Scientist: The starting design is an 82-residue minibinder against an anti-sigma factor antagonist from Bacillaceae.

Target sequence: MIQLSYSISGEHIVIQLSGDLDIESTELIEQELIPMLEKYQSIRLDFEKVLFVDSSGIGILMFLVQTLQEQNKEITICNVTAEVMEVLKLLQIPEILGESIFA

Starting design: NNDEPKSEKEKEEIREILLEIFKKYILFPEIVQERFIEVMQLSKGEKRKQNRLLRHLESNYRKGKQSKEFKELLEKLKKIVN

How does it sit?

Colleague: Every effect described here rests on a computed assessment of a modelled interface, so neither structures nor outcomes are measured. The binder uses its second and third helices and the loop before the second. That loop and the second helix cover a largely nonpolar target surface including Ile58, Met62, Leu91 and Ile96. The third helix runs from the target's Leu90 to a polar patch around its Asp54, Ser55 and Asp20.

Scientist: Can I order L27F without worrying about losing binding?

Colleague: Yes, predicted binding holds steady. The binder's loop residue Leu27 only grazes the target's Ile23, Ser55, Ser56 and Gly59, and phenylalanine just brushes Ser56. The starting design remains the parent sequence, which is replaced only when a change improves on it.

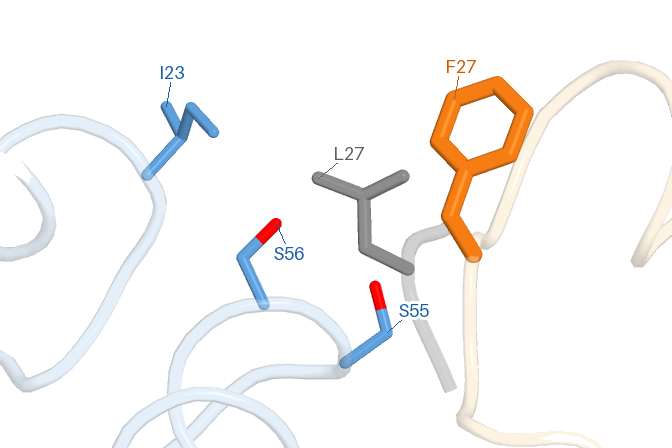
L27F beside the target's Ile23, Ser55 and Ser56, with the old side chain gray, the new one orange and target residues blue. Throughout, dashed lines are the polar contacts of just the one model drawn; some don't hold up in repeat predictions, and the text doesn't count them.

Scientist: Evaluate P29A: better binder, worse binder, or equivalent?

Colleague: A far worse binder, by prediction. The binder's Pro29 rests against the target's Gly59 and Met62, and with alanine the complex cannot be modelled reliably. Proline's rigid ring may hold the loop in shape as well as supplying contact.

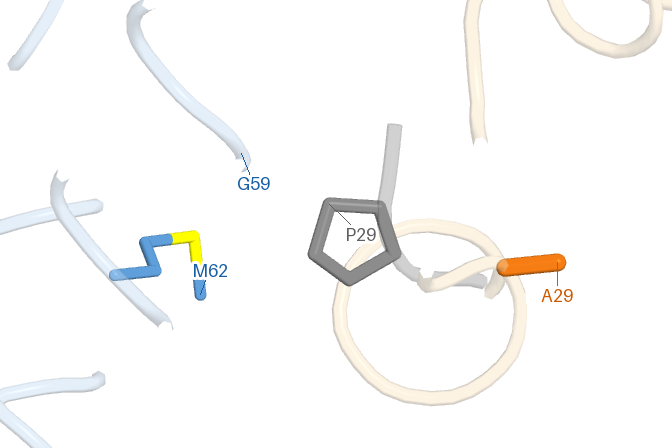
P29A laid onto the parent's pose, with the target's Gly59 and Met62.

Scientist: How does L53F compare with the parent sequence in affinity?

Colleague: It is predicted to fall far short. Leu53, on the binder's third helix, lies against the target's Leu90 and Leu91. The phenylalanine design has no dependable placement, perhaps because the ring is too bulky for that space.

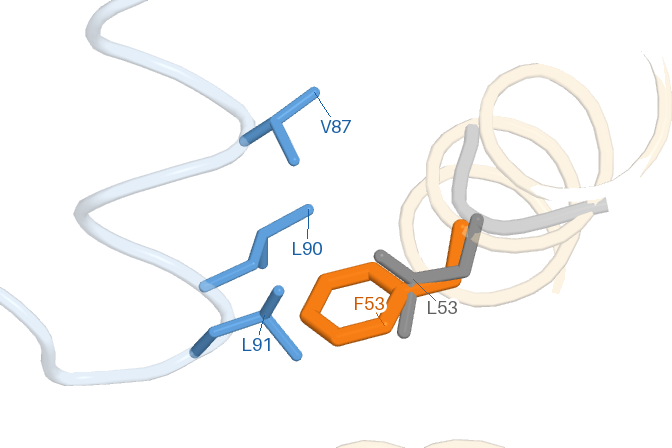
L53F laid onto the parent's pose, with the target's Val87, Leu90 and Leu91.

Scientist: Does N60D improve complementarity at the interface?

Colleague: Yes, predicted binding improves, and N60D joins the parent sequence. Asn60, on the binder's third helix, hydrogen-bonds to the backbone and side chain of the target's Ser55. Aspartate keeps those bonds and extends the same arrangement to Ser56. These serines begin a target helix, where a negative charge is generally welcome, which may outweigh repulsion from the target's nearby Asp54. Elsewhere, the binder's Phe28, Val39 and Ser59 gain contacts with the target's Gly59, Leu90 and Asp54, respectively.

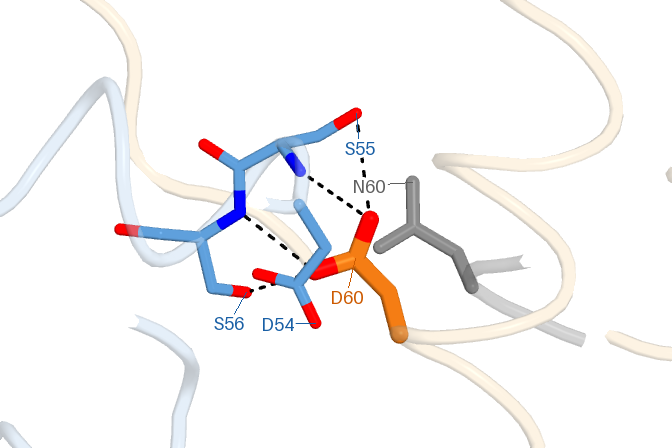
N60D with the target's Asp54, Ser55 and Ser56.

Scientist: Relative to this parent sequence, would I26Y raise or lower binding?

Colleague: It is expected to lower it. Either side chain at this loop position touches the target's Ser55, but the contacts just gained by the binder's Phe28, Val39 and Ser59 disappear. The larger ring may shift how the binder sits.

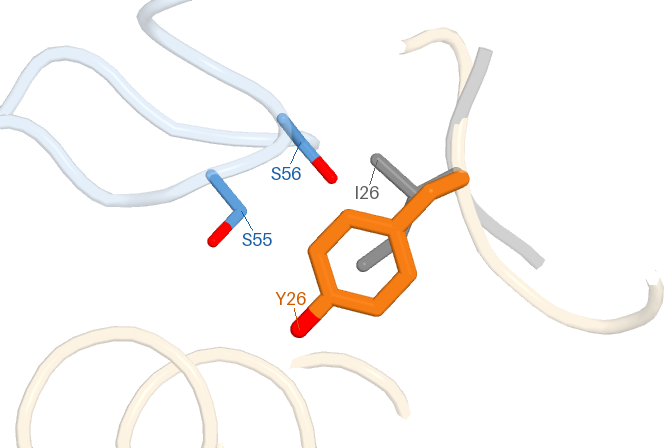
I26Y with the target's Ser55 and Ser56.

Scientist: After L53M, does the binder attach better than before?

Colleague: No, it is predicted to attach less well. Methionine keeps the contact with the target's Leu91 but loses Leu90, which the binder's Val39 also leaves. Together with L53F, this suggests that leucine's shape matters beyond its being nonpolar.

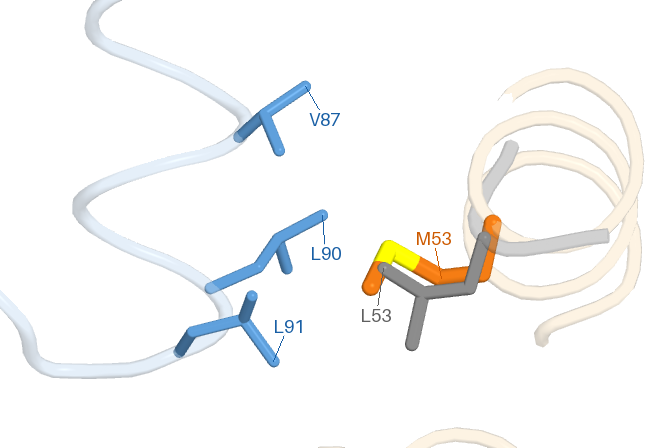
L53M with the target's Val87, Leu90 and Leu91.

Scientist: Can I order V39Y without risking binding?

Colleague: Yes, binding is expected to stay level. Val39, on the binder's second helix, touches the target's Leu90. Tyrosine does too and adds a hydrogen bond to that residue's backbone, with no evident benefit, so valine stays.

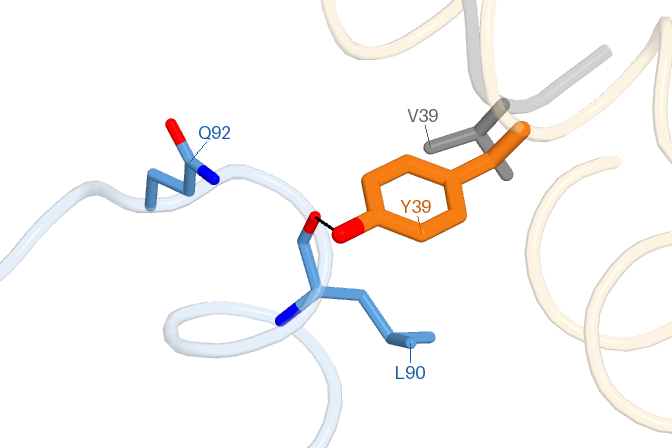
V39Y with the target's Leu90 and Gln92.

Scientist: Is the K63G design better, worse, or equivalent?

Colleague: Equivalent, as modelled. Lys63, on the binder's third helix, forms salt bridges with the target's Asp20 and Asp22. Glycine gives these up, while other contacts rearrange. Salt bridges exposed to water often contribute little overall, which may apply here.

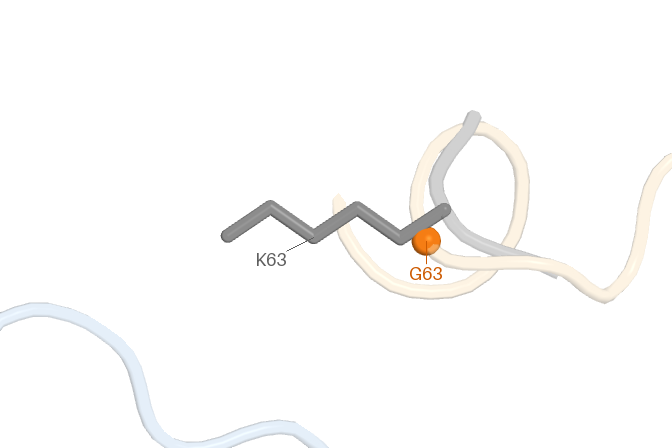
K63G with the old binder laid onto the new pose and no target residue close enough to draw.

Scientist: How does F36S compare with the parent sequence?

Colleague: Its predicted affinity falls far short. Phe36, on the binder's second helix, presses against the target's Leu91, which serine scarcely reaches. The binder's Leu53 also loses the target's Leu90, so the ring probably supports a shared hydrophobic cluster.

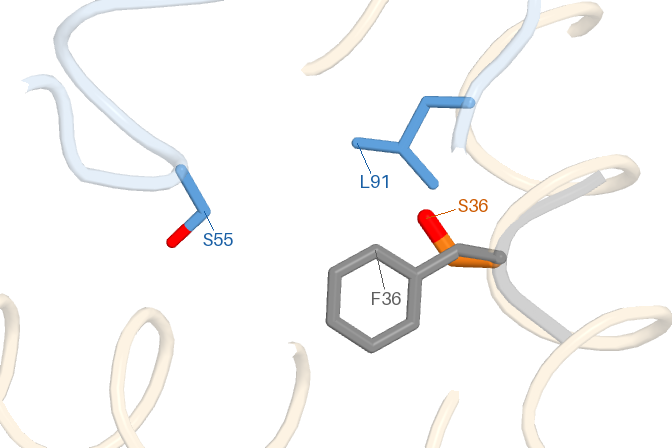
F36S with the target's Ser55 and Leu91.

Scientist: Does R35S improve the fit to the target?

Colleague: No, computed binding is about unchanged. Arg35, on the binder's second helix, hydrogen-bonds to the backbone of the target's Leu90 and lies along Leu91 and Gln92. Serine loses Gln92 and bonds to the Leu91 backbone instead, which may compensate.

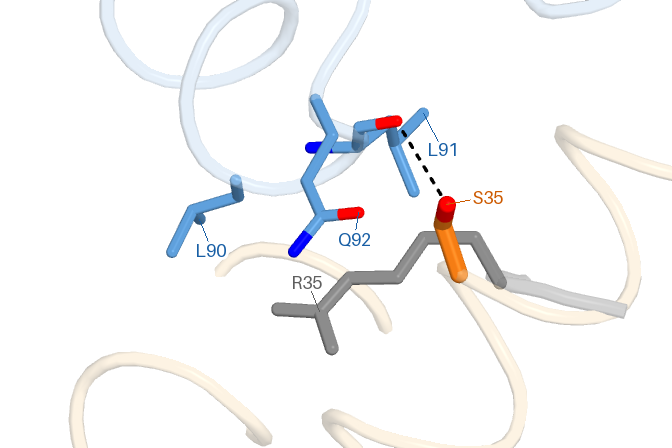
R35S with the target's Leu90, Leu91 and Gln92.

Scientist: Would L57Q be expected to raise or lower binding?

Colleague: Lower it sharply, the prediction says. Leu57, on the binder's third helix, only skims the target's Ser55, yet glutamine leaves no trustworthy model of the complex. That slight contact doesn't explain the loss, though leucine may support the binder's own fold.

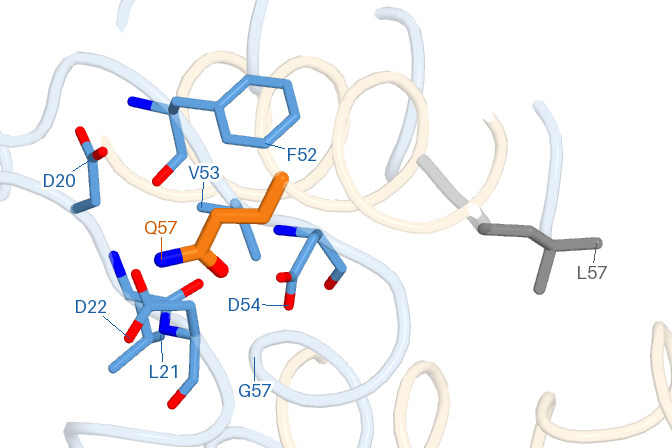
L57Q laid onto the parent's pose, with target residues including Asp20, Phe52 and Asp54.

Scientist: With K49D, does the binder attach better?

Colleague: No, about as before in the prediction. Lysine and aspartate both touch the target's Leu90 from the binder's third helix, so the sign of the charge seems unimportant here.

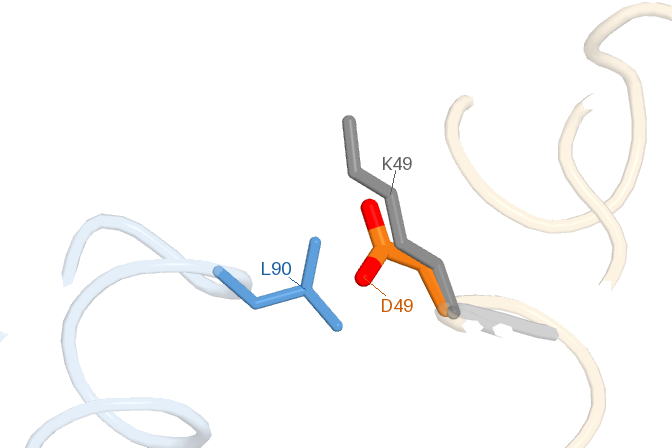
K49D with the target's Leu90.

Scientist: Can I order F28L without worrying about binding?

Colleague: Yes, predicted binding improves greatly, and F28L joins N60D in the parent sequence. In the binder's loop, Phe28 spreads over the target's Ser55, Ile58 and Gly59, whereas leucine settles on Ile58. The smaller, branched side chain may fit more comfortably, although the contacts alone don't explain so large a gain.

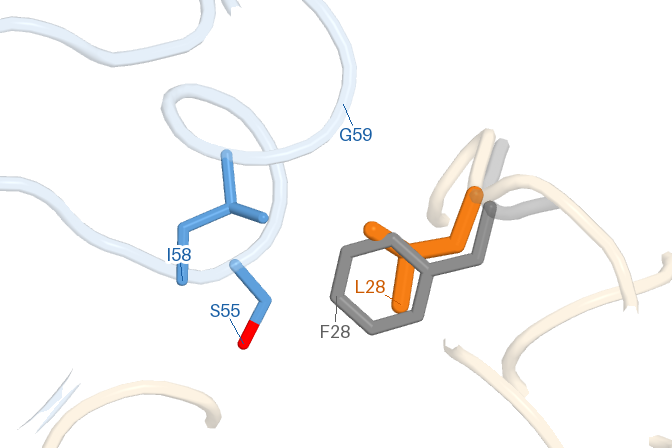
F28L with the target's Ser55, Ile58 and Gly59.

Scientist: Evaluate L28N: better, worse, or equivalent?

Colleague: Predicted to be much worse. Asparagine trades the nonpolar contact with the target's Ile58 for a hydrogen bond to its Ser55 backbone. Despite some new contacts elsewhere, the binder's Pro29 and Val32 lose the target's Met62 and Ile93, respectively, suggesting a disturbed hydrophobic patch.

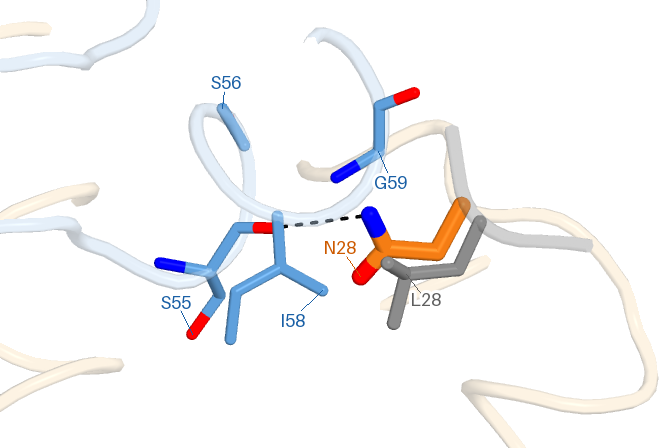
L28N with the target's Ser55, Ser56, Ile58 and Gly59.

Scientist: How does L28K measure up to the parent sequence?

Colleague: It falls far below it in predicted affinity. Lysine also leaves the target's Ile58, lying against Ser55 and bonding to its backbone. Again, a polar contact appears to be a poor substitute.

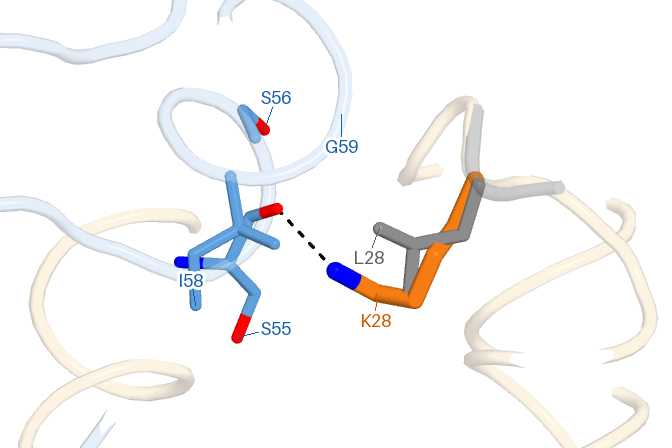
L28K with the target's Ser55, Ser56, Ile58 and Gly59.

Scientist: Does L28W improve complementarity?

Colleague: No, modelled binding worsens greatly. Tryptophan reaches the target's Ser55 and Leu91 and bonds to the Ser55 backbone, but it too loses Ile58. Since phenylalanine also trails leucine, this site seems to prefer a nonpolar side chain of moderate size.

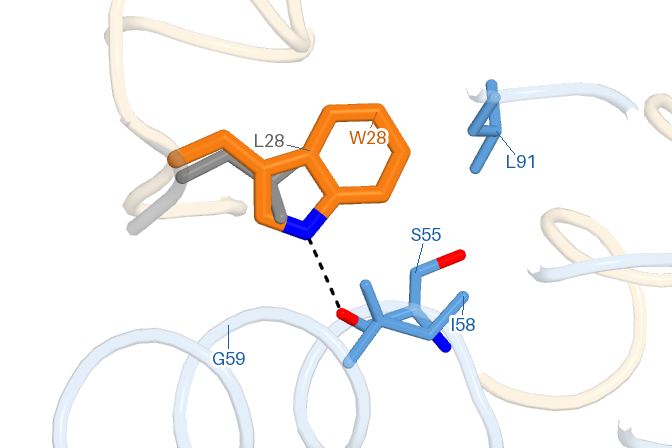
L28W with the target's Ser55, Ile58, Gly59 and Leu91.

Scientist: Would I31P raise or lower binding?

Colleague: Neither, according to the prediction. The binder's Ile31 leans on the target's Ile96, which proline hardly meets. That contact seems dispensable, and proline may be tolerated because it sits near the start of the second helix.

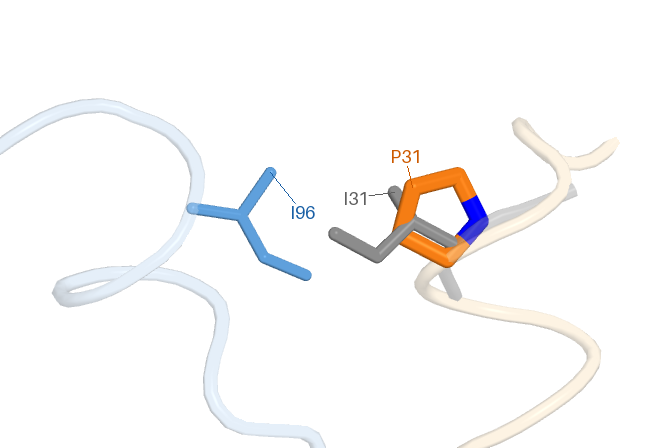
I31P with the target's Ile96.

Scientist: After L19I, does the binder attach better?

Colleague: No, it is expected to attach about as before. This position is on the binder's first helix, and neither side chain makes lasting contact with the target.

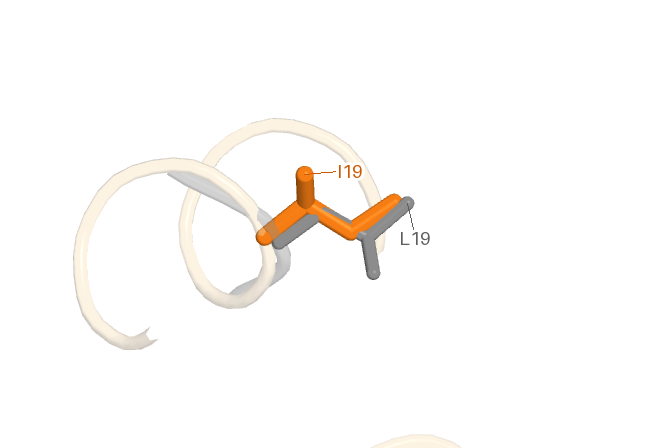
L19I, with no target residue near enough to draw.

Scientist: Can I order H56L without losing binding?

Colleague: Yes, binding is predicted to improve, and the change is kept. His56, on the binder's third helix, touches the target's Phe52, Asp54 and Val87 and hydrogen-bonds to its Val53 backbone. Leucine retains only Asp54 and Val87. It may suit the nonpolar Val87 better and avoid the cost of burying a polar ring, and it generally favors helices.

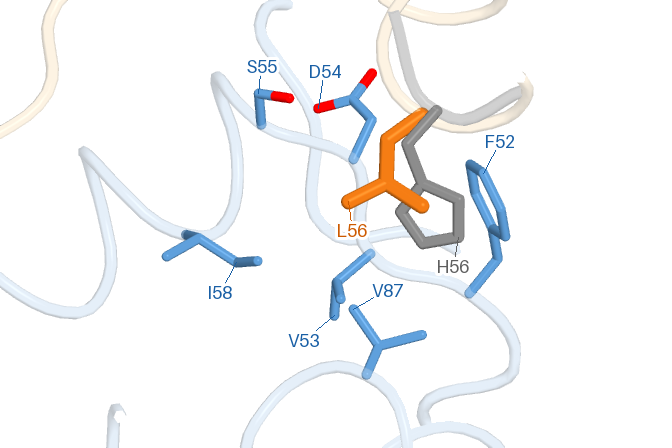
H56L with target residues including Phe52, Val53, Asp54 and Val87.

Scientist: Which design is best overall?

Colleague: The one carrying F28L, H56L and N60D. It has a confidently modelled interface and is predicted to bind far better than the start.

Its sequence: NNDEPKSEKEKEEIREILLEIFKKYILLPEIVQERFIEVMQLSKGEKRKQNRLLRLLESDYRKGKQSKEFKELLEKLKKIVN

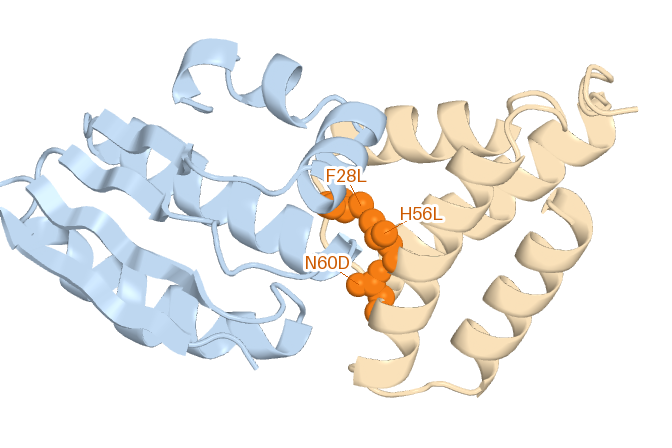
The whole final complex, with the target pale blue, the binder pale orange and side chains that differ from the start as orange spheres.

Scientist: What does this target want from a binder?

Colleague: The predictions favor well-fitted nonpolar side chains: the binder's Leu28 against the target's Ile58, Pro29 against Met62, Phe36 against Leu91, Leu53 against Leu90 and Leu91, and Leu56 against Val87. They also favor aspartate at binder position 60, bonding to the target's Ser55 and Ser56, and keeping the binder's Ile26 and Leu57. Binder positions 19, 27, 31, 35, 39, 49 and 63 each tolerate the one change tried.

They argue against polar or aromatic side chains at binder position 28, alanine at 29, tyrosine at 26, phenylalanine or methionine at 53, and polar replacements at 36 and 57. An added hydrogen bond does not appear to repay the loss of a well-placed hydrophobic contact on this surface.